Designing a minibinder against a bacterial acyl carrier protein

A serine flanked by an aspartate and a leucine marks one end of the binding site. In bacterial acyl carrier protein, our target, this serine normally bears the phosphopantetheine arm that holds growing acyl chains. Nearby lie an alanine, a phenylalanine and several acidic residues, and facing them is a 68-residue helical minibinder.

The target sequence: MTTTLEGLRAILVKDYQLDPDAVTLDAPLEGLGIDSLGVAELMFTVEDQFRIRLSPDAVPLTTVGDVVRHIDELTAMQHGGDAQIGVVMMESSCVR

The starting binder: SMRRRELERELRELKEEAEAELKKFEELFEEYKRAGASSEAFDRLHEAKKSYFKRMRKKRVAVRRELA

Predicted complex (target, then binder):
């Protein structure tokens, strides 16, 4: 499970009222009730959350996993793969 | 009831408007690219699109809340 997926799941649960258990990498966005308009709106929320800019060359996004990959690609391109932006939880809570 | 049907119609119309605007924005981005628009022009168009769709989503959410 990636920090990108966790951040995206939080958005979908909060803003789209989705069951967190339904938000899996294989889940089709249309199967979650997110049509192309909903995807466009989701991407703007993702821009704010992950501090990235949408590309004019945006590719079709079919599943949750497609969105995660797109976010990671844009983060790497726009931030040079340096520090993760605003979503990284590298702290393990009390796990020993 | 008449009120519920009014709200359902409004929700459908808001969605149709937003879908049409999405296509217009997509066409406009292509036209800007073809015309060699400045990066500042692309940024303004991007922000206009973002602002519009965030506002439209809020309107649809408000209508859905009244339907519930």
């Amino acid at each position: 499970m990636t920090t990108t997926l966790e951040g995206l799941r939080a958005i979908l649960v909060k803003d789209y009222q989705l069951d967190p258990d339904a938000v899996t990498l294989d889940a089709p966005l249309e199967g979650l009730g997110i049509d192309s308009l909903g995807v466009a709106e989701l991407m703007f929320t993702v821009e704010d959350q992950f501090r990235i800019r949408l590309s004019p060359d945006a590719v079709p996004l079919t599943t949750v996993g497609d969105v995660v990959r797109h976010i990671d690609e844009l983060t790497a391109m726009q931030h040079g793969g340096d520090a993760q932006i605003g979503v990284v939880m590298m702290e393990s809570s009390c796990v020993r | 009831s008449m009120r519920r049907r009014e709200l359902e119609r409004e929700l459908r119309e808001l969605k149709e408007e937003a879908e049409a605007e999405l296509k217009k924005f997509e066409e406009l981005f292509e036209e800007y690219k073809r015309a060699g628009a400045s990066s500042e022009a692309f940024d303004r168009l991007h922000e206009a699109k973002k602002s519009y769709f965030k506002r439209m989503r809020k309107k649809r959410v408000a209508v859905r809340r009244e339907l519930a």

Every structure here is a model, and every effect on binding is computed from those models, not measured. Each step makes substitutions in the parent sequence, the best binder so far, and is judged against it.

What happens with K50L, K54R and R57K together? On the binder's second helix, Lys50 lies against the target's Phe44 and pairs with its Glu47 and Asp48. Lys54 also pairs with Asp48, while Arg57 touches the target's Asp15, Tyr16 and Glu41. Predicted affinity falls steeply, and the variant cannot be placed reliably on the target. Leucine cannot form the salt bridges of Lys50, which may matter, but any of the three substitutions could contribute.

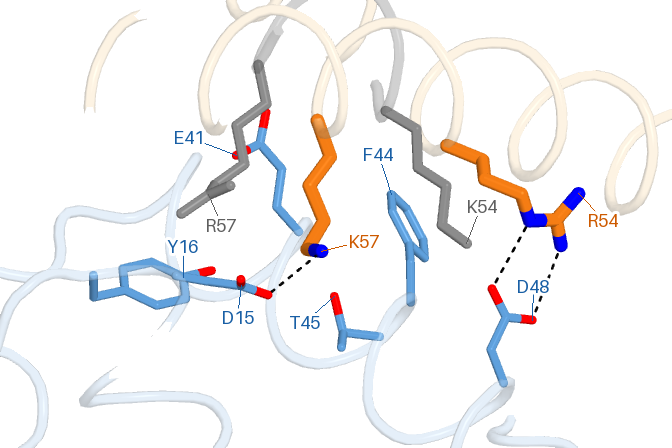
R57K and K54R near the target's Asp15, Tyr16, Glu41, Phe44 and Asp48, with old side chains gray, new ones orange and target residues blue. The close-ups each come from a single predicted structure, whose polar contacts are dashed; only those that persist from model to model count as bonds in the text.

What about E19M alone? Glu19, on the binder's first helix, touches the target's Leu37 and sits close to the like charge of its Asp35. Predicted affinity holds about level, so the parent stays. Methionine keeps the Leu37 contact without the charge. The binder's Glu47 gains a salt bridge to the target's Arg53, but some packing on the target's Glu41 and Tyr16 is lost, so the effects may cancel.

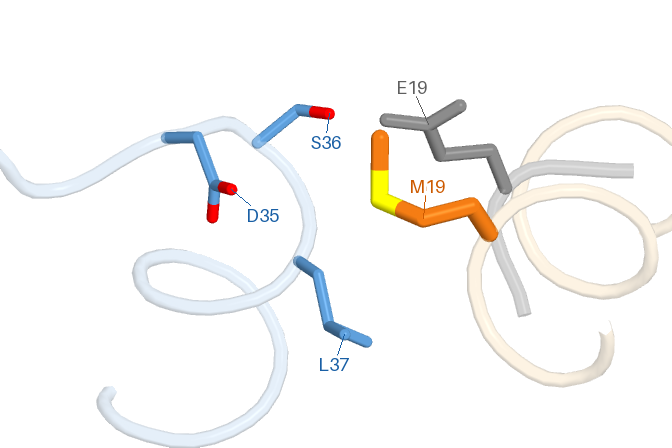
E19M beside the target's Asp35, Ser36 and Leu37.

Suppose E19M comes with E47D and R57E? In the parent, Glu19 touches the target's Leu37, the binder's Glu47 has no steady partner, and Arg57 hydrogen-bonds to the backbone of the target's Asp15 while touching Tyr16 and Glu41. Predicted affinity rises, and all three are carried forward. Met19 rests on Leu37, and Asp47 pairs with the target's Arg53, a plausible source of the gain. Glu57 touches Glu41 despite their like charges, so not every substitution need be helping.

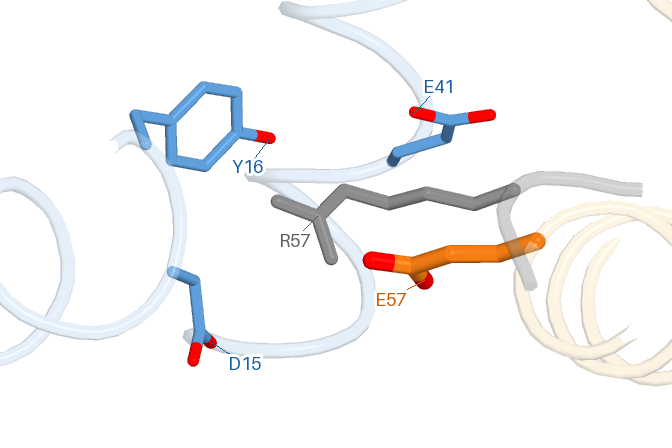
R57E near the target's Asp15, Tyr16 and Glu41.

How do two phenylalanines fare, L22F and E57F? The binder's Leu22 now touches the target's Ser36, and Glu57 lies against its Glu41. Predicted affinity rises, making this the parent sequence. Phe22 covers the target's Leu37 and Ala40, while Phe57 spreads across its Asp15, Tyr16 and Glu41. Broader packing and the removal of a repulsion probably help, though the two rings' contributions cannot be separated.

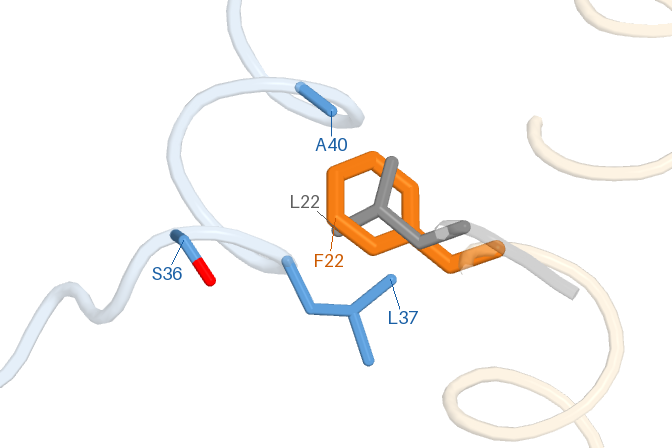
L22F beside the target's Ser36, Leu37 and Ala40.

And two leucines, A18L and R64L? The binder's Ala18 rests on the target's Leu37, and Arg64 only grazes its Gln17. There is a large fall in predicted affinity. Neither leucine finds a steady partner, and the binder's Lys15 loses its salt bridge to the target's Asp35, among other losses. Position 18 may fit alanine too closely to accept a replacement, although R64L could share the responsibility.

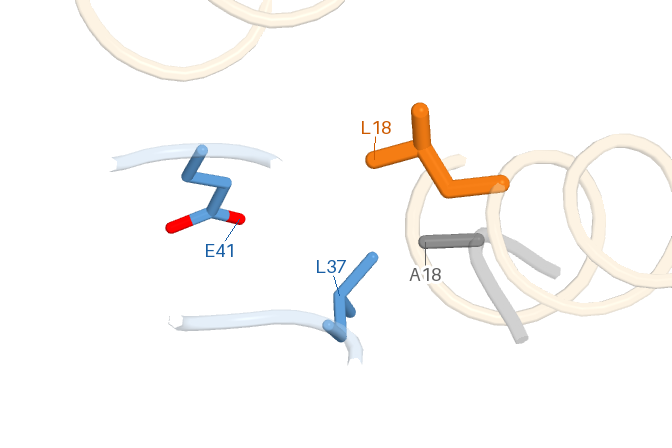
A18L near the target's Leu37 and Glu41.

What do A18S and F53W do? Ala18 touches the target's Leu37, and the binder's Phe53 spans the target's Leu37, Glu41 and Phe44. Predicted affinity falls sharply. Ser18 loses its contact, while Trp53 keeps all three partners, and the binder's Asp43 loses a backbone hydrogen bond to the target's Arg53. A hydroxyl may suit the spot beside Leu37 poorly, or the larger ring may shift the helix.

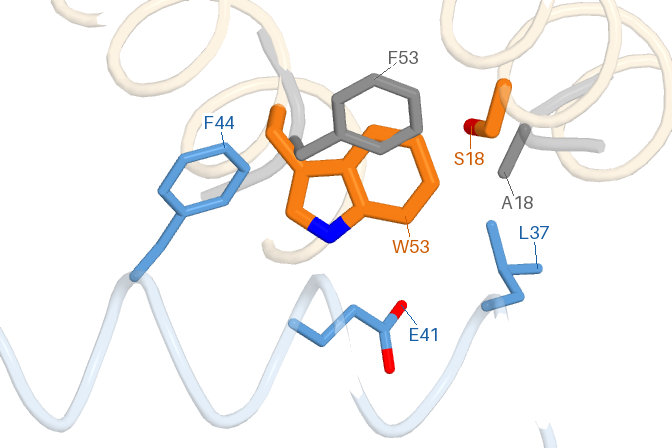
F53W and A18S with the target's Leu37, Glu41 and Phe44.

Where do F22R, F53L and F57R lead? The binder's Phe22 covers the target's Leu37 and Ala40, Phe53 its Leu37, Glu41 and Phe44, and Phe57 its Asp15, Tyr16 and Glu41. Predicted affinity falls a long way, with no dependable bound arrangement. Removing three rings at once probably strips away too much packing, even though arginine's charge might seem to suit an acidic target.

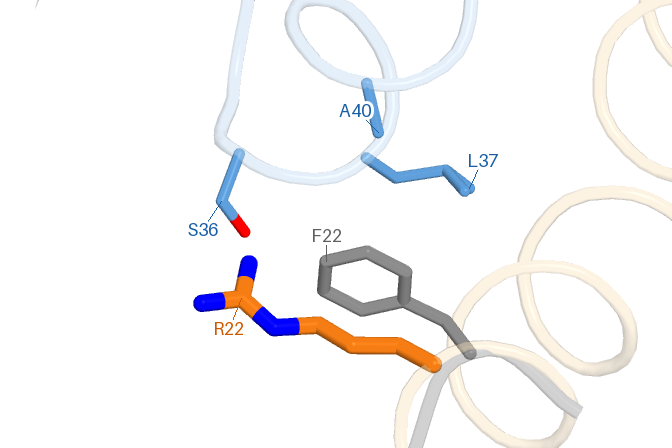
F22R, laid onto the parent's pose, near the target's Ser36, Leu37 and Ala40.

What follows from D47A with K49N? The binder's Asp47 pairs with the target's Arg53, and Lys49 leans on its Phe44. Predicted affinity falls. Asn49 still reaches Phe44, but Ala47 has no steady partner, and the backbone hydrogen bond from the binder's Asp43 to Arg53 disappears. The looser hold on that arginine is the likelier cause.

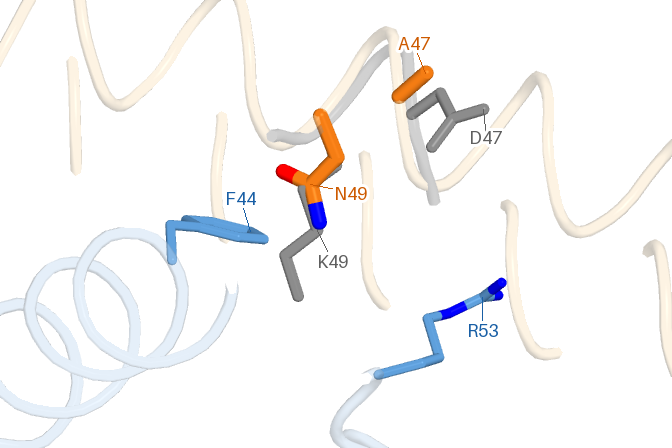
K49N and D47A with the target's Phe44 and Arg53.

How about D47P with F53Y? Asp47 holds that same salt bridge, and the binder's Phe53 touches the target's Leu37, Glu41 and Phe44. The result is a steep fall in predicted affinity. Pro47 makes no steady contact, the binder's Asp43 and His46 also lose touch with the target's Arg53, and Tyr53 retains only Phe44. Proline tends to disrupt helices and tyrosine adds a hydroxyl that needs a partner, so either could be responsible.

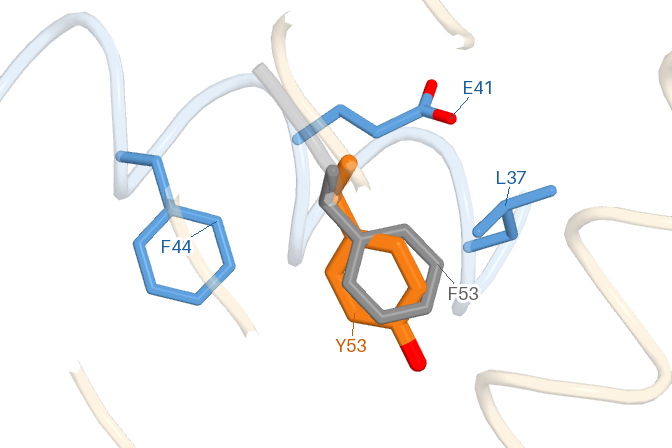
F53Y near the target's Leu37, Glu41 and Phe44.

What does K15Y do by itself? The binder's Lys15 forms a salt bridge with the target's Asp35 and touches its Leu37. Predicted affinity rises, and the tyrosine joins the parent sequence. Tyr15 hydrogen-bonds to Asp35 and packs against Leu37. It probably suits this mixed patch because its hydroxyl serves the acid while its ring offers the leucine a broad, rigid surface.

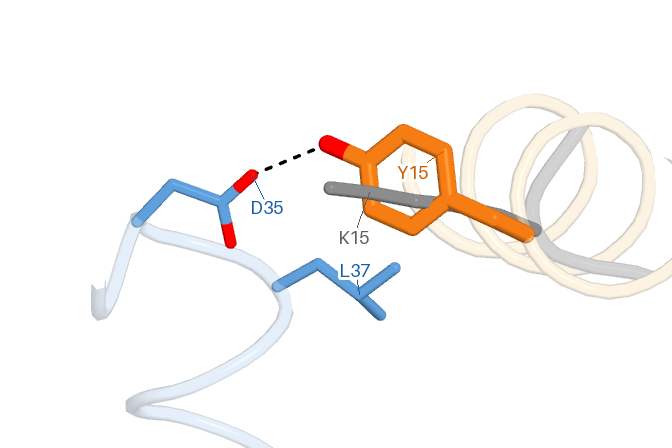
K15Y with the target's Asp35 and Leu37.

What comes of F22Y, V61A and R65K? Phe22 covers the target's Ser36, Leu37 and Ala40. Near the binder's C-terminus, Val61 touches the target's Asp15, while Arg65 pairs with that aspartate and hydrogen-bonds to the backbone of the target's Lys14. Predicted affinity falls heavily. Tyr22 keeps only Ala40, Ala61 has no steady contact, and Lys65 merely brushes the target's Gln17. Each substitution looks conservative, yet each sheds contacts, and the losses may add up.

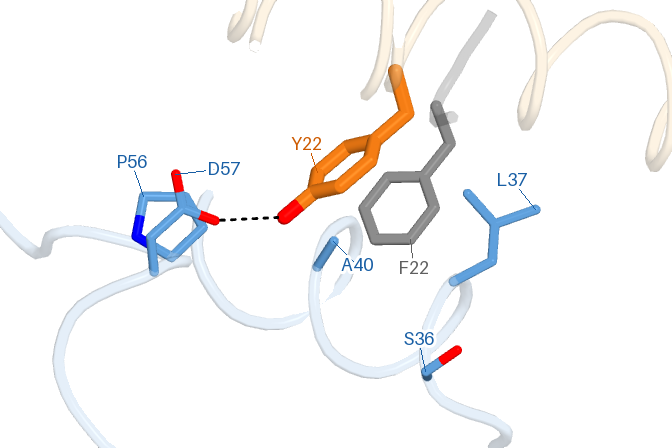
F22Y near the target's Ser36, Leu37, Ala40, Pro56 and Asp57.

What is the effect of A18Q? In this parent, Ala18 only skims the target's Leu37 and Glu41. Predicted affinity falls sharply. Gln18 does pack on Leu37 and hydrogen-bond to Glu41, but the binder's Phe53 loses Glu41 and its Arg65 loses the hydrogen bond to the target's Lys14. The longer side chain may unsettle the overall fit, so a residue can gain contacts while the design suffers.

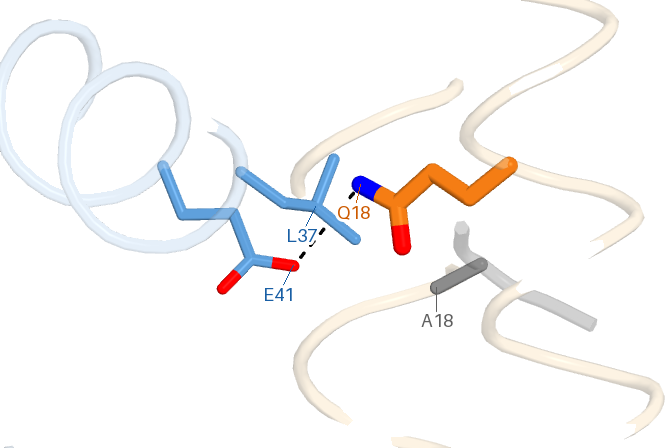
A18Q with the target's Leu37 and Glu41.

How does the interface respond to K54Y? The binder's Lys54 lies against the target's Phe44 and pairs with its Asp48. Here predicted affinity falls by a wide margin. Tyr54 keeps neither contact and only grazes the target's Thr45. Its stiff ring may be unable to reach Phe44 as an aliphatic chain does.

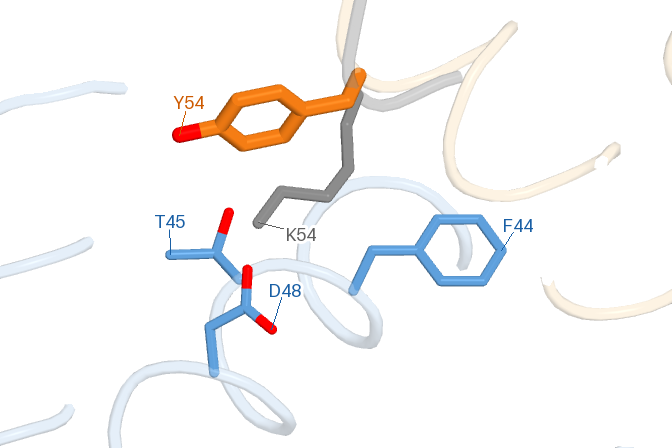
K54Y near the target's Phe44, Thr45 and Asp48.

What if we combine F22W, K54M and R60S? Phe22 covers the target's Ser36, Leu37 and Ala40, Lys54 contacts its Phe44 and Asp48, and the binder's Arg60 pairs with its Glu41. Predicted affinity falls. Trp22 holds only Ala40, Met54 packs on the target's Phe44 and Thr45, and Ser60 makes no steady contact. Reduced cover for Leu37 and the lost pairing with Glu41 are plausible causes, though neither is tested alone.

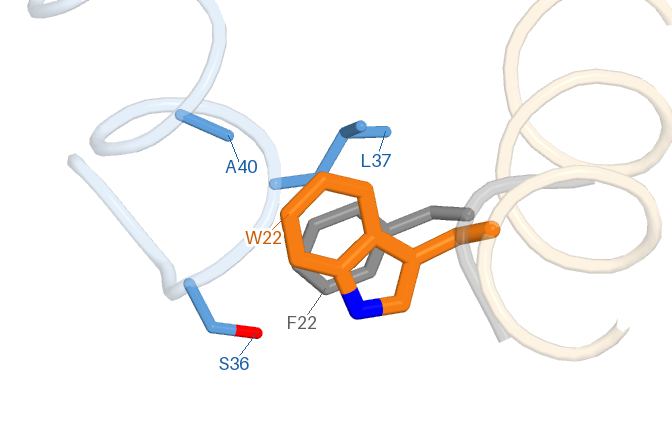
F22W beside the target's Ser36, Leu37 and Ala40.

And D43A with K54L? The binder's Asp43 holds the target's Arg53 by both a salt bridge and a backbone hydrogen bond, while Lys54 touches Phe44 and pairs with Asp48. Predicted affinity rises, and both substitutions enter the parent. Ala43 keeps the backbone bond, Leu54 stays on Phe44, and the binder's Lys50 gains packing on the target's Glu47. Both salt bridges go, as does one between the binder's Lys33 and the target's Asp57, so the contacts do not readily explain the gain. Exposed ion pairs may be worth little here, and both new residues favor helices.

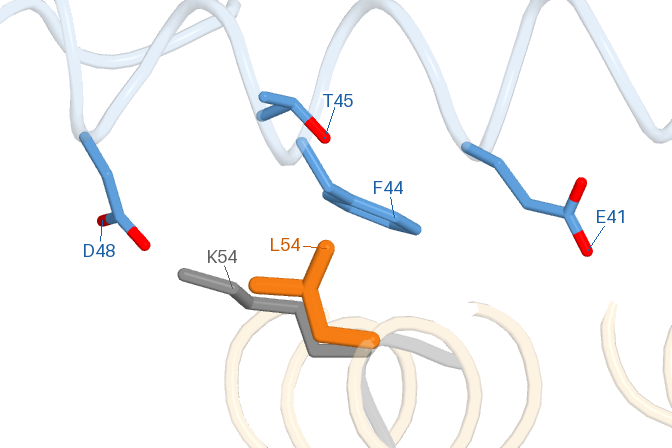
K54L near the target's Glu41, Phe44, Thr45 and Asp48.

What difference does K49S make? The binder's Lys49 leans on the target's Phe44. Predicted affinity is essentially unchanged, and the parent is retained. Ser49 hardly reaches the ring, which suggests that this contact adds little while other binder residues surround Phe44.

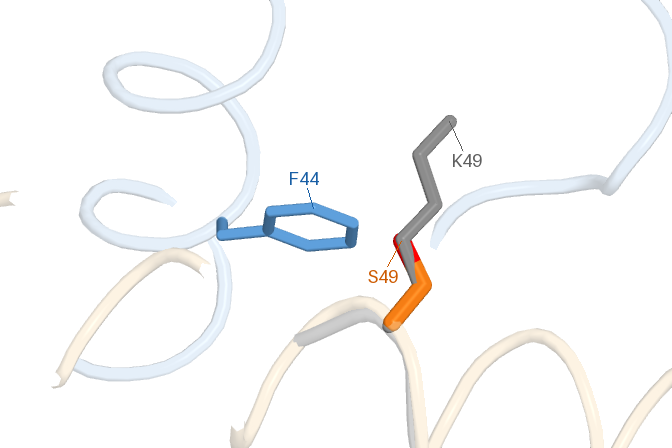
K49S beside the target's Phe44.

What happens with F22M and R60W? Phe22 covers the target's Ser36, Leu37 and Ala40, and Arg60 pairs with its Glu41. Predicted affinity falls steeply, and no trustworthy bound structure emerges. Trading a ring for a flexible chain may weaken the packing, and tryptophan cannot form the salt bridge, but their effects cannot be told apart.

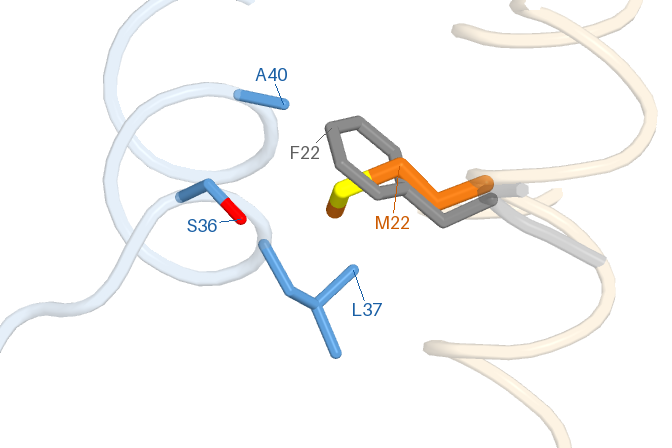
F22M, laid onto the parent's pose, near the target's Ser36, Leu37 and Ala40.

The best design is therefore the one reached with D43A and K54L. Relative to the start it carries K15Y, E19M, L22F, D43A, E47D, K54L and R57F. Its predicted affinity is far higher, and its interface is modelled with confidence.

Its sequence: SMRRRELERELRELYEEAMAEFKKFEELFEEYKRAGASSEAFARLHDAKKSYFLRMFKKRVAVRRELA

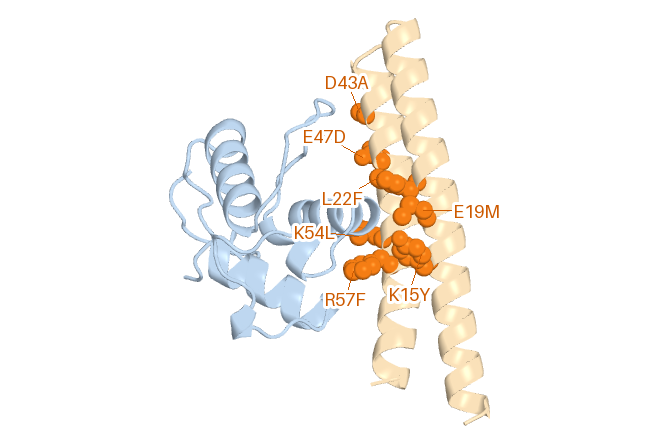
The final complex, with the target pale blue, the binder pale orange and side chains that differ from the start as orange spheres.

So what does this target want? The predictions favor nonpolar cover for its Leu37, Ala40 and Phe44. On the binder's first helix, that means tyrosine at 15, which also hydrogen-bonds to the target's Asp35, a small alanine at 18 and phenylalanine at 22, with methionine tolerated at 19. On the second, it means phenylalanine at 53, bridging Leu37 and Phe44, leucine at 54, and phenylalanine at 57 over the target's Asp15, Tyr16 and Glu41.

Around this core, the favored design keeps selected charge pairs: the binder's Asp47 with the target's Arg53, Lys50 with its Glu47 and Asp48, Arg60 with its Glu41, and Arg65 with its Asp15. The binder's His46 and Val61 add packing, while position 49 is forgiving and position 43 needs no charge.

The predictions argue against replacing Ala18, putting tyrosine at 54 or introducing proline into the second helix. Every variant that replaces Phe22 or Phe53 also fares worse, even with another aromatic residue, though always alongside other substitutions. They favor side chains that fit the local surface over extra bulk or extra salt bridges.